# Interface changes in a minibinder against a PsiF repeat-containing protein

Target, PsiF repeat-containing protein: MNKRPPLSLIAAFFVAGLAVSPGHAQAPVPCEDMLKDLRAKMTTAKLSDADKAKVQALEAKGVERCNADDDKRANEFFTQALKVLGN

Starting minibinder: GRIIDMLYDFAFGIQRMADAMPGGGEEAERVFNAGVTFAINASDAEVELRRNGLLDEESEREAALELIDEMREEFRRNVPQLLPLLEALEAEVQ

Structure prediction before any mutation:
Amino acid sequence: MNKRPPLSLIAAFFVAGLAVSPGHAQAPVPCEDMLKDLRAKMTTAKLSDADKAKVQALEAKGVERCNADDDKRANEFFTQALKVLGN
Amino acid sequence: GRIIDMLYDFAFGIQRMADAMPGGGEEAERVFNAGVTFAINASDAEVELRRNGLLDEESEREAALELIDEMREEFRRNVPQLLPLLEALEAEVQ
């Protein structure tokens, strides 16, 4: 019964993840607080030039969403930047 | 709106797929990077639409289809295993 595992996997995440989606940890956090954490970690990070550019681009996009009061999207960008940093 | 949200969800979903890949490695990194590039380009498209006052769903659809076209060659080159997902997104956007 494993004929469509990719679609079943995606659909299960959408349906089951309403309140507990992979982004759930970011919903109550104000985007300004995540930005502070990201910036603090950026000052001590040792990254290749490519990874540094990636973090900076993700930070910039997160700030744009944060300034637009779109905390959900801002925190998604900040979370991805933190992942590049190794968090 | 709805179309731009689909682009973001696609991009971040790809990044989460990369996080779930066993062993990590170069393939997982390529998948993650494809999602990062897509997310950045989706944000650029949203900013451009807002700057031009083009906030209706049809304008979002046109921008999304253009983005998918631009990203198709990068996916083919770097993450060809994701091309079916990109095509599925395109079908959903249309």

All structures here are predictions, and every outcome is computed from them rather than measured.

## F12->I + D44->L

The mutant F12->I + D44->L ranks far worse than the starting design, which remains the working design. Binder F12, on helix 1, lies against target E76, F77 and Q80, while D44, on helix 2, forms a salt bridge with target K61. The changes remove a broad aromatic face and a complementary charge. Either loss could matter, and the mutant cannot be placed reliably on the target.

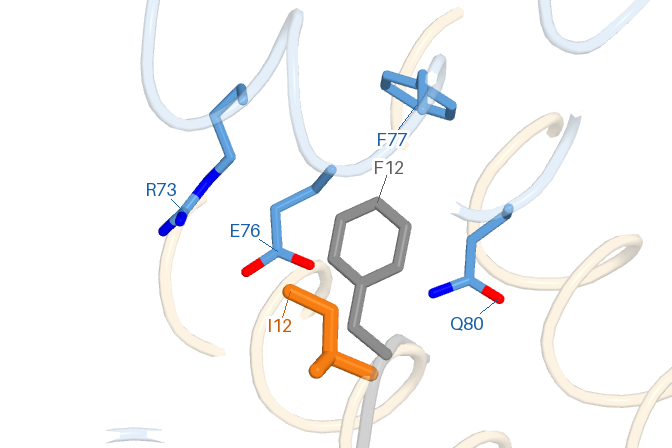
F12->I is overlaid on the earlier pose near target E76, F77 and Q80, with the old side chain gray, the new one orange and target residues blue. Each close-up shows one of several predicted models, with close polar atoms joined by dashes; the text follows the consensus of the predictions, so the two can differ.

## Y8->F + N33->D + V36->H + D44->W

Y8->F + N33->D + V36->H + D44->W ranks far worse and is dropped. In the working design, binder Y8 rests on target R73 and F77, N33 hydrogen-bonds to target K54, and V36 meets target K54 and L58. The new contacts are uncertain. Plausible costs include the missing tyrosine hydroxyl, a polar ring in place of valine, and the loss of the acid facing target K61.

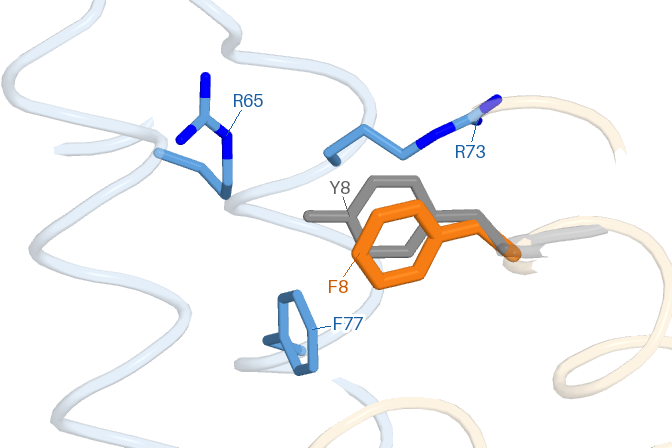
Y8->F is superimposed on the earlier pose beside target R65, R73 and F77.

## Y8->Q + F12->N + R16->V + A39->F

With Y8->Q + F12->N + R16->V + A39->F, the design ranks far worse. Binder Y8, F12 and A39 all surround target F77, and binder R16 pairs with target E76. The mutant, whose placement is unresolved, trades the helix 1 rings for amides, removes the arginine's charge and enlarges a small helix 2 residue. Together these changes probably spoil the fit around F77.

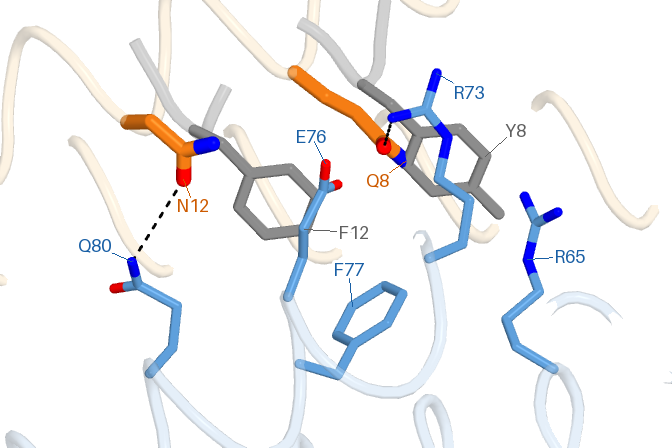
F12->N and Y8->Q appear with target R73, E76, F77 and Q80.

## D19->E + F32->L + V36->W + I40->V

The combination D19->E + F32->L + V36->W + I40->V ranks worse than the working design. Binder D19 originally pairs with target K83, F32 covers target Q80, K83 and V84, and I40 leans on target K61. Charge and hydrophobic character are broadly preserved, so shape may be the difficulty, including a bulky tryptophan where valine met target K54 and L58. No dependable pose is available to confirm this.

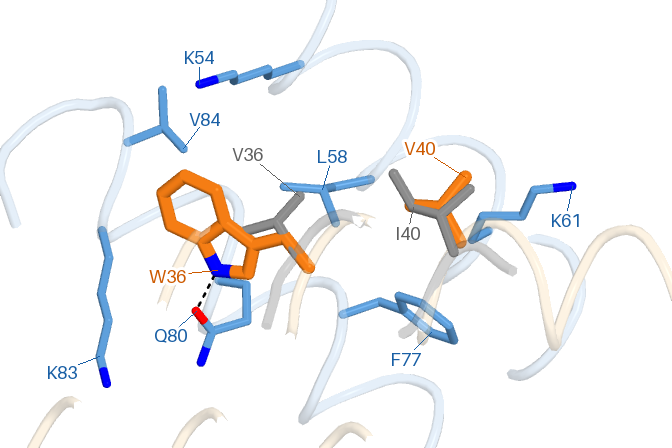
V36->W and I40->V are shown with target K54, L58, K61 and F77.

## F12->L + R16->F + A39->E + E46->R

F12->L + R16->F + A39->E + E46->R ranks far worse, and its position on the target is uncertain. Binder R16 and E46 had formed salt bridges with target E76 and R65, respectively, which neither replacement can reproduce. In the old arrangement, binder R46 would face a like charge and E39 would bring an acid against target F77. Both seem unfavorable, as does losing the ring at position 12.

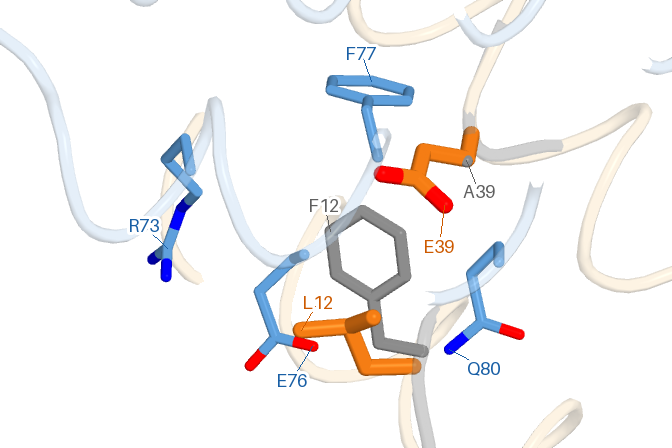
F12->L and A39->E are laid over the earlier pose near target E76, F77 and Q80.

## F12->K + D19->T + E46->W

Introducing F12->K + D19->T + E46->W makes the design rank far worse, so the starting sequence stays in place. Lysine puts a charge where binder F12 covered target F77, and the other changes remove the acids paired with target K83 and R65. Both packing and charge matching probably suffer, although the prediction gives no trustworthy new contacts.

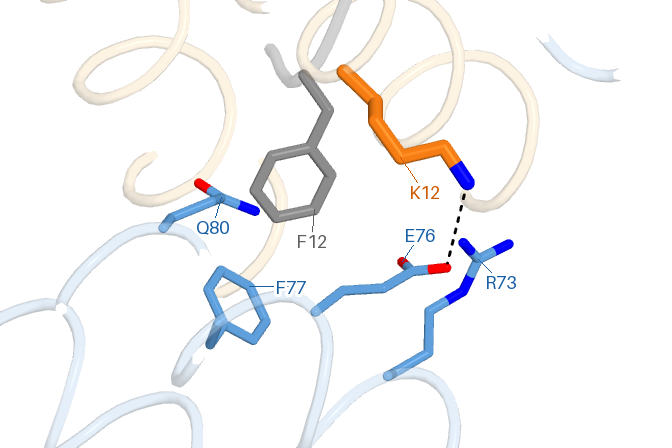
F12->K is drawn beside target R73, E76, F77 and Q80.

## E29->R + N33->D + S43->Q

The mutant E29->R + N33->D + S43->Q ranks better and becomes the working design. All the changes lie on binder helix 2. R29 turns a like-charge approach to target D51 into a salt bridge, though it also sits near the positive target K54. Binder D33 forms a salt bridge with that lysine in place of a hydrogen bond.

Binder Q43 keeps the serine's packing against target K61 and F77, and its greater reach adds packing against R65 and hydrogen bonds to R65 and the K61 backbone. Better charge matching and added polar contacts likely contribute, in unknown shares.

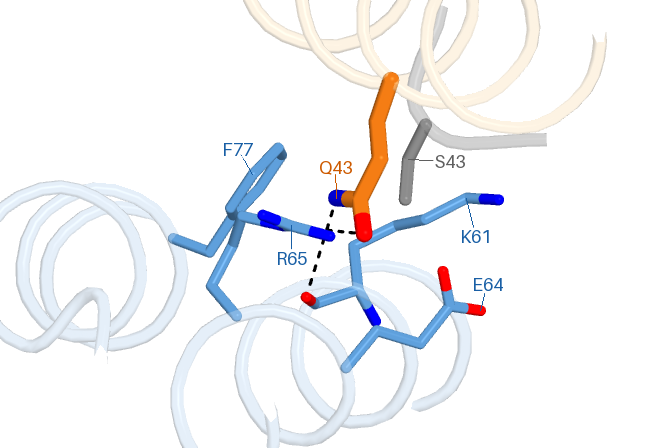
S43->Q is shown among target K61, E64, R65 and F77.

## D5->R + D19->E + F32->D

Against the new working design, D5->R + D19->E + F32->D ranks far worse. Reversing the charge at binder position 5 breaks the salt bridge to target R73, whereas E19 preserves the pairing with target K83. The binder shifts, and its D32 pairs with target K54 instead of covering Q80, K83 and V84. That new salt bridge apparently fails to offset the other disruptions.

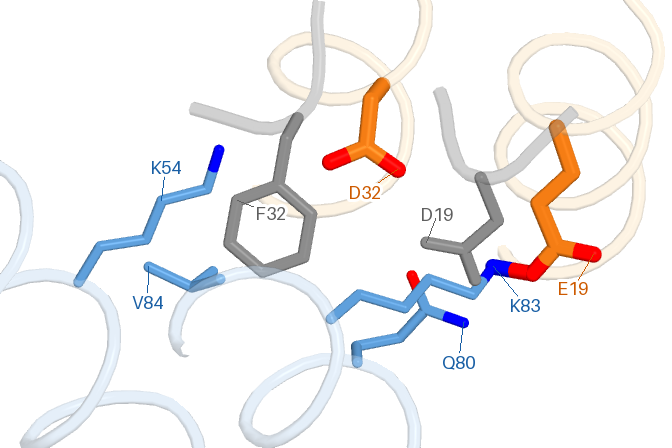
F32->D and D19->E appear with target K54, Q80, K83 and V84.

## V36->L + I40->F

V36->L + I40->F ranks about the same and is not kept. Binder F40 extends the isoleucine's packing on target L58 and K61 to A57 and F77, while binder L36 retains target L58 but leaves K54. Elsewhere, hydrogen bonds from binder Q15 to target Q80 and from binder Q43 to target R65 disappear. The broader hydrophobic contact and these losses may roughly cancel.

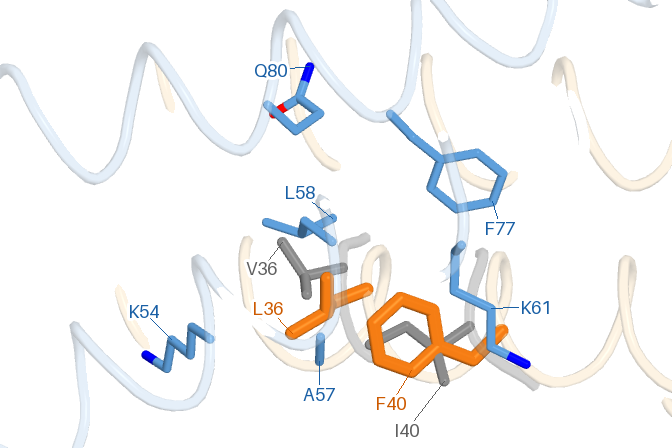
I40->F and V36->L are drawn with target K54, A57, L58, K61 and F77.

## Y8->Q + F32->Y

With Y8->Q + F32->Y, the design ranks far worse and has no well-defined placement. Glutamine removes the binder ring that lay against target R73 and F77, and tyrosine adds a hydroxyl to the ring facing target Q80, K83 and V84. The earlier mutant containing Q8 also fared badly, which casts suspicion on that change without isolating it.

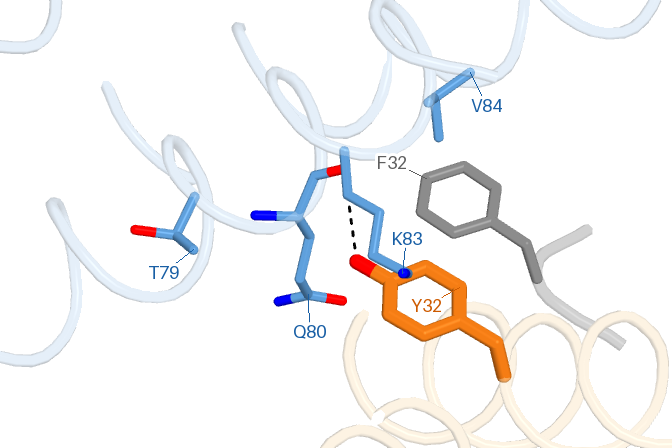
F32->Y is shown near target T79, Q80, K83 and V84.

## F12->M + N41->F + V47->K

The combination F12->M + N41->F + V47->K ranks far worse. In the working design, binder N41 has no consistent target partner and V47 only grazes target E64, so F12 is the most engaged of the replaced residues. Flexible methionine may substitute poorly for a flat ring against target F77. With the new pose uncertain, the other changes cannot be excluded.

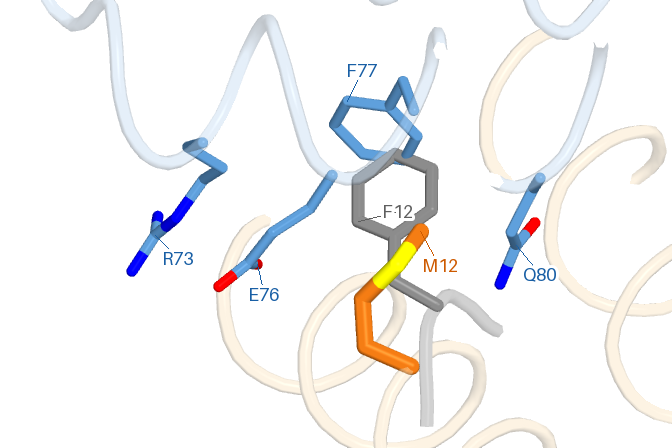
F12->M appears beside target R73, E76, F77 and Q80.

## V36->L + N41->Y

V36->L + N41->Y ranks better, and both changes carry forward. Binder L36 contacts target K54 and L58 as valine did, and Y41, like the asparagine, makes no lasting target contact. Nearby, binder F32 gains target L58 and loses K83, while binder Q15 loses its hydrogen bond to target Q80. These contacts do not clearly explain the gain, and L36 brought no net benefit when paired with F40.

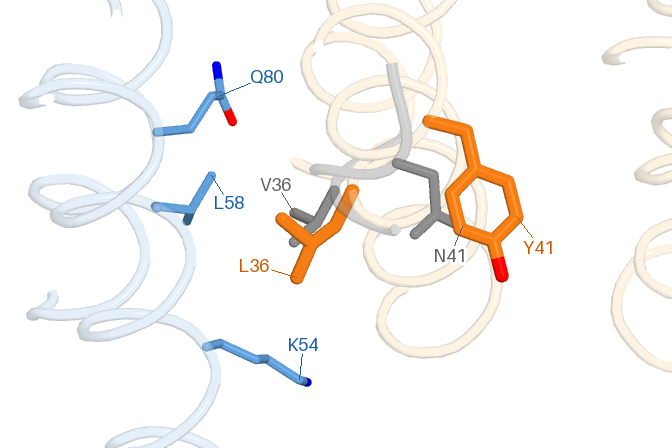
V36->L and N41->Y are shown with target K54, L58 and Q80.

## I40->Q + Q43->Y + L89->Y

The mutant I40->Q + Q43->Y + L89->Y ranks far worse than the updated working design. Binder I40 had rested on target K61, and Q43 had hydrogen-bonded to target R65 and the K61 backbone. Binder L89, on helix 4, had no regular target contact. A rigid tyrosine probably cannot reproduce the glutamine's bonding geometry, and Q40 offers less hydrophobic surface, but the mutant's contacts are unresolved.

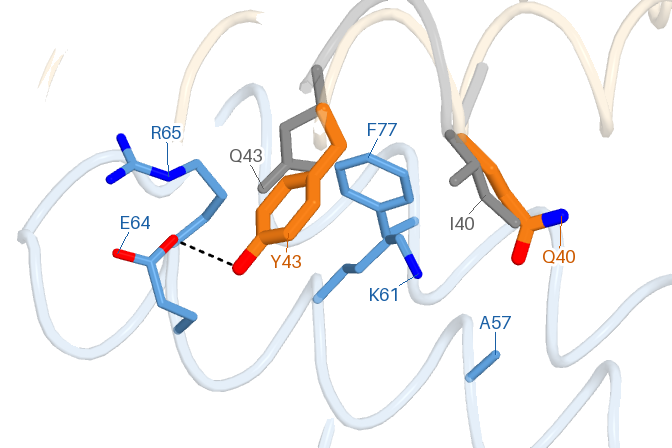
Q43->Y and I40->Q are drawn with target K61, E64, R65 and F77.

## D9->Y + F12->Y + E46->H + E87->N

Introducing D9->Y + F12->Y + E46->H + E87->N gives a design that ranks far worse, without a reliable pose. It removes the binder acids paired with target R73 and R65 and adds a hydroxyl to the ring against target F77. Binder E87, on helix 4, had no stable target partner. The missing salt bridges could account for the decline, so tolerance for Y12 alone remains unknown.

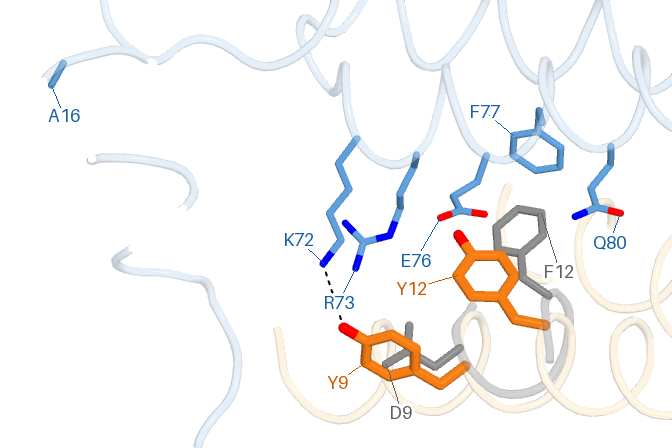
F12->Y and D9->Y appear with target R73, E76, F77 and Q80.

## Y8->T + V47->A

Y8->T + V47->A ranks worse and is set aside. Binder T8 still meets target R73 but no longer reaches F77, and binder A47 gives up a glancing contact with target R65. The pose moves, costing binder Q43 its hydrogen bond to the target K61 backbone and bringing binder R50 near the like-charged R65. The large ring at position 8 may therefore help seat both helices.

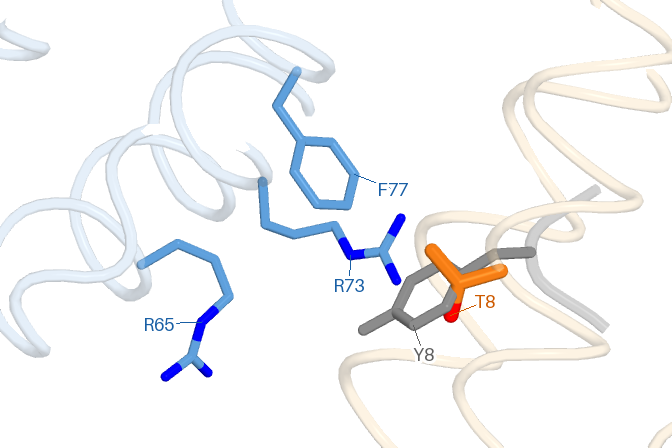
Y8->T is shown beside target R65, R73 and F77.

## Q15->A + F32->S

With Q15->A + F32->S, the mutant ranks better and takes over as the working design. Binder A15 only brushes target Q80, and S32 gives up the phenylalanine's packing against target K54, L58, Q80 and V84. The binder repositions, with its L36 moving from target K54 to Q80. Lost contacts alone do not explain an improvement, but the smaller side chains may let the helices settle more favorably.

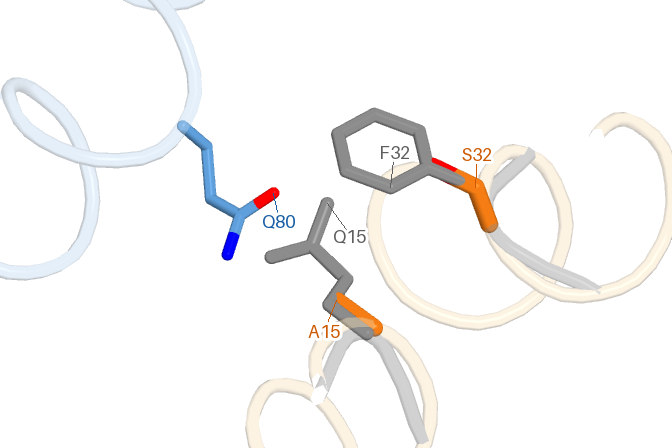
F32->S and Q15->A are shown with target Q80, with the old binder overlaid on the new pose.

## G13->A + L36->Q + A45->R + A91->E

The combination G13->A + L36->Q + A45->R + A91->E ranks better and is adopted in full. Binder Q36 preserves the leucine's packing against target L58 and Q80 and adds a hydrogen bond to Q80. As the pose shifts again, binder T37 gains a hydrogen bond to target K54, and binder E46 is no longer close to the acidic target D70.

Binder positions 13, 45 and 91 have no persistent target contact before or after. The new hydrogen bonds offer a plausible explanation, though alanine in place of glycine may also stabilize helix 1.

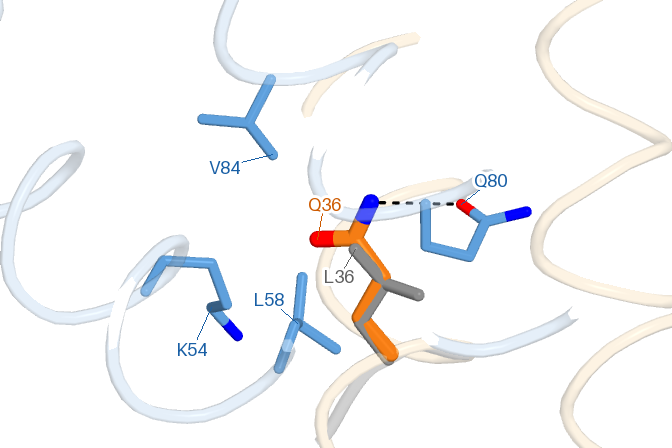
L36->Q appears with target K54, L58, Q80 and V84, with the old binder superimposed on the new pose.

## R29->L + I40->M

R29->L + I40->M ranks roughly level with the working design, which is retained. Binder L29 loses the salt bridge to target D51 and only skims target N87. Binder M40 adds target A57 to the existing L58 and K61 contacts, while the hydrogen bond from binder T37 to target K54 disappears. Either the extra packing compensates, or these polar contacts contribute little in this pose.

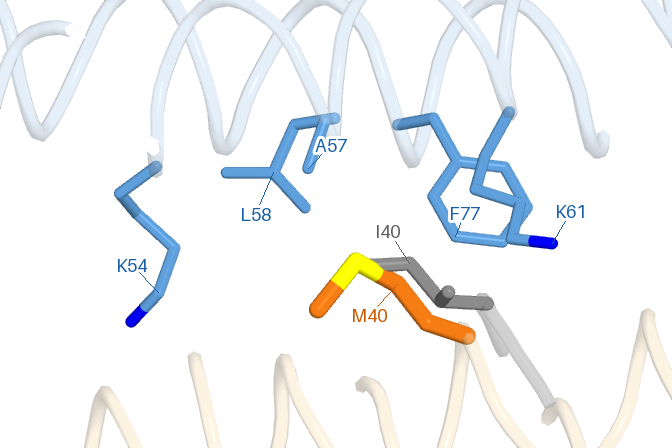
I40->M is drawn among target A57, L58, K61 and F77.

## D5->S + A88->M

The mutant D5->S + A88->M leaves the ranking essentially unchanged and is not carried forward. Serine reduces the salt bridge between binder position 5 and target R73 to a marginal contact. On binder helix 4, M88 reaches target P6 and L7, where alanine had no consistent partner. The new packing may balance the loss, or D5 may be dispensable while binder D9 still pairs with R73.

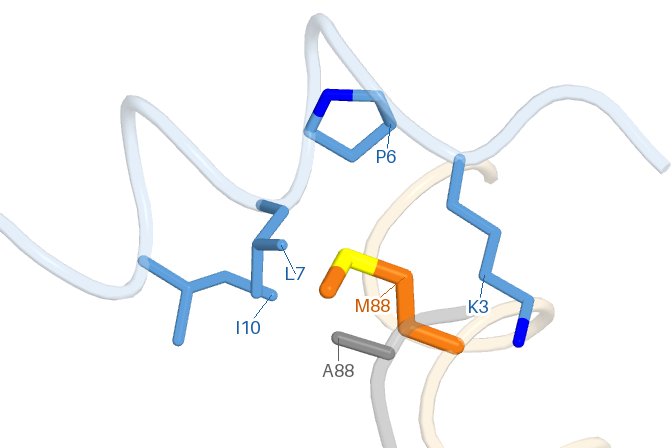
A88->M is shown near target K3, P6, L7 and I10.

## The final design and what the predictions favor

The best design overall carries G13->A + Q15->A + E29->R + F32->S + N33->D + V36->Q + N41->Y + S43->Q + A45->R + A91->E. It ranks far better than the start, and its interface is predicted with confidence.

Final sequence: GRIIDMLYDFAFAIARMADAMPGGGEEARRVSDAGQTFAIYAQDREVELRRNGLLDEESEREAALELIDEMREEFRRNVPQLLPLLEALEEEVQ

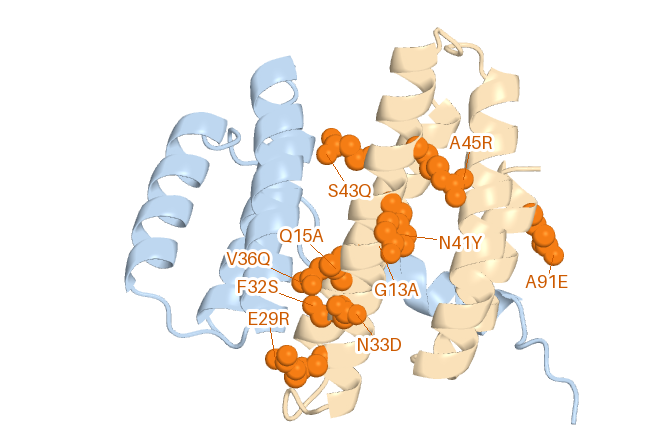
The final complex shows the target in pale blue and the binder in pale orange, with side chains that differ from the start as orange spheres.

The predictions favor a binder that surrounds target F77 with aromatic Y8 and F12 on helix 1 and a small A39 on helix 2. Every mutant altering these positions ranks worse or far worse, although each also contains other changes. Beside them, binder position 40 suits a hydrophobic side chain against target L58 and K61, with isoleucine, phenylalanine and methionine all appearing workable.

Around this core, the target is largely basic, and the favored binder answers with acids: D5 and D9 for target R73, D19 for K83, D33 for K54, D44 for K61 and E46 for R65. Binder R29 complements target D51, though R29 and D5 both appear replaceable alongside changes that add packing. Glutamines at binder positions 36 and 43 combine packing with hydrogen bonds, the former to target Q80 and the latter to target R65 and the K61 backbone. Small residues at binder positions 15 and 32 are favored as a pair.

The predictions argue against replacing the helix 1 aromatics, putting charge or bulk against target F77, or removing several interface acids together. Rings at binder positions 36 and 43 also occur only in losing combinations, and added contact area does not by itself improve predicted binding.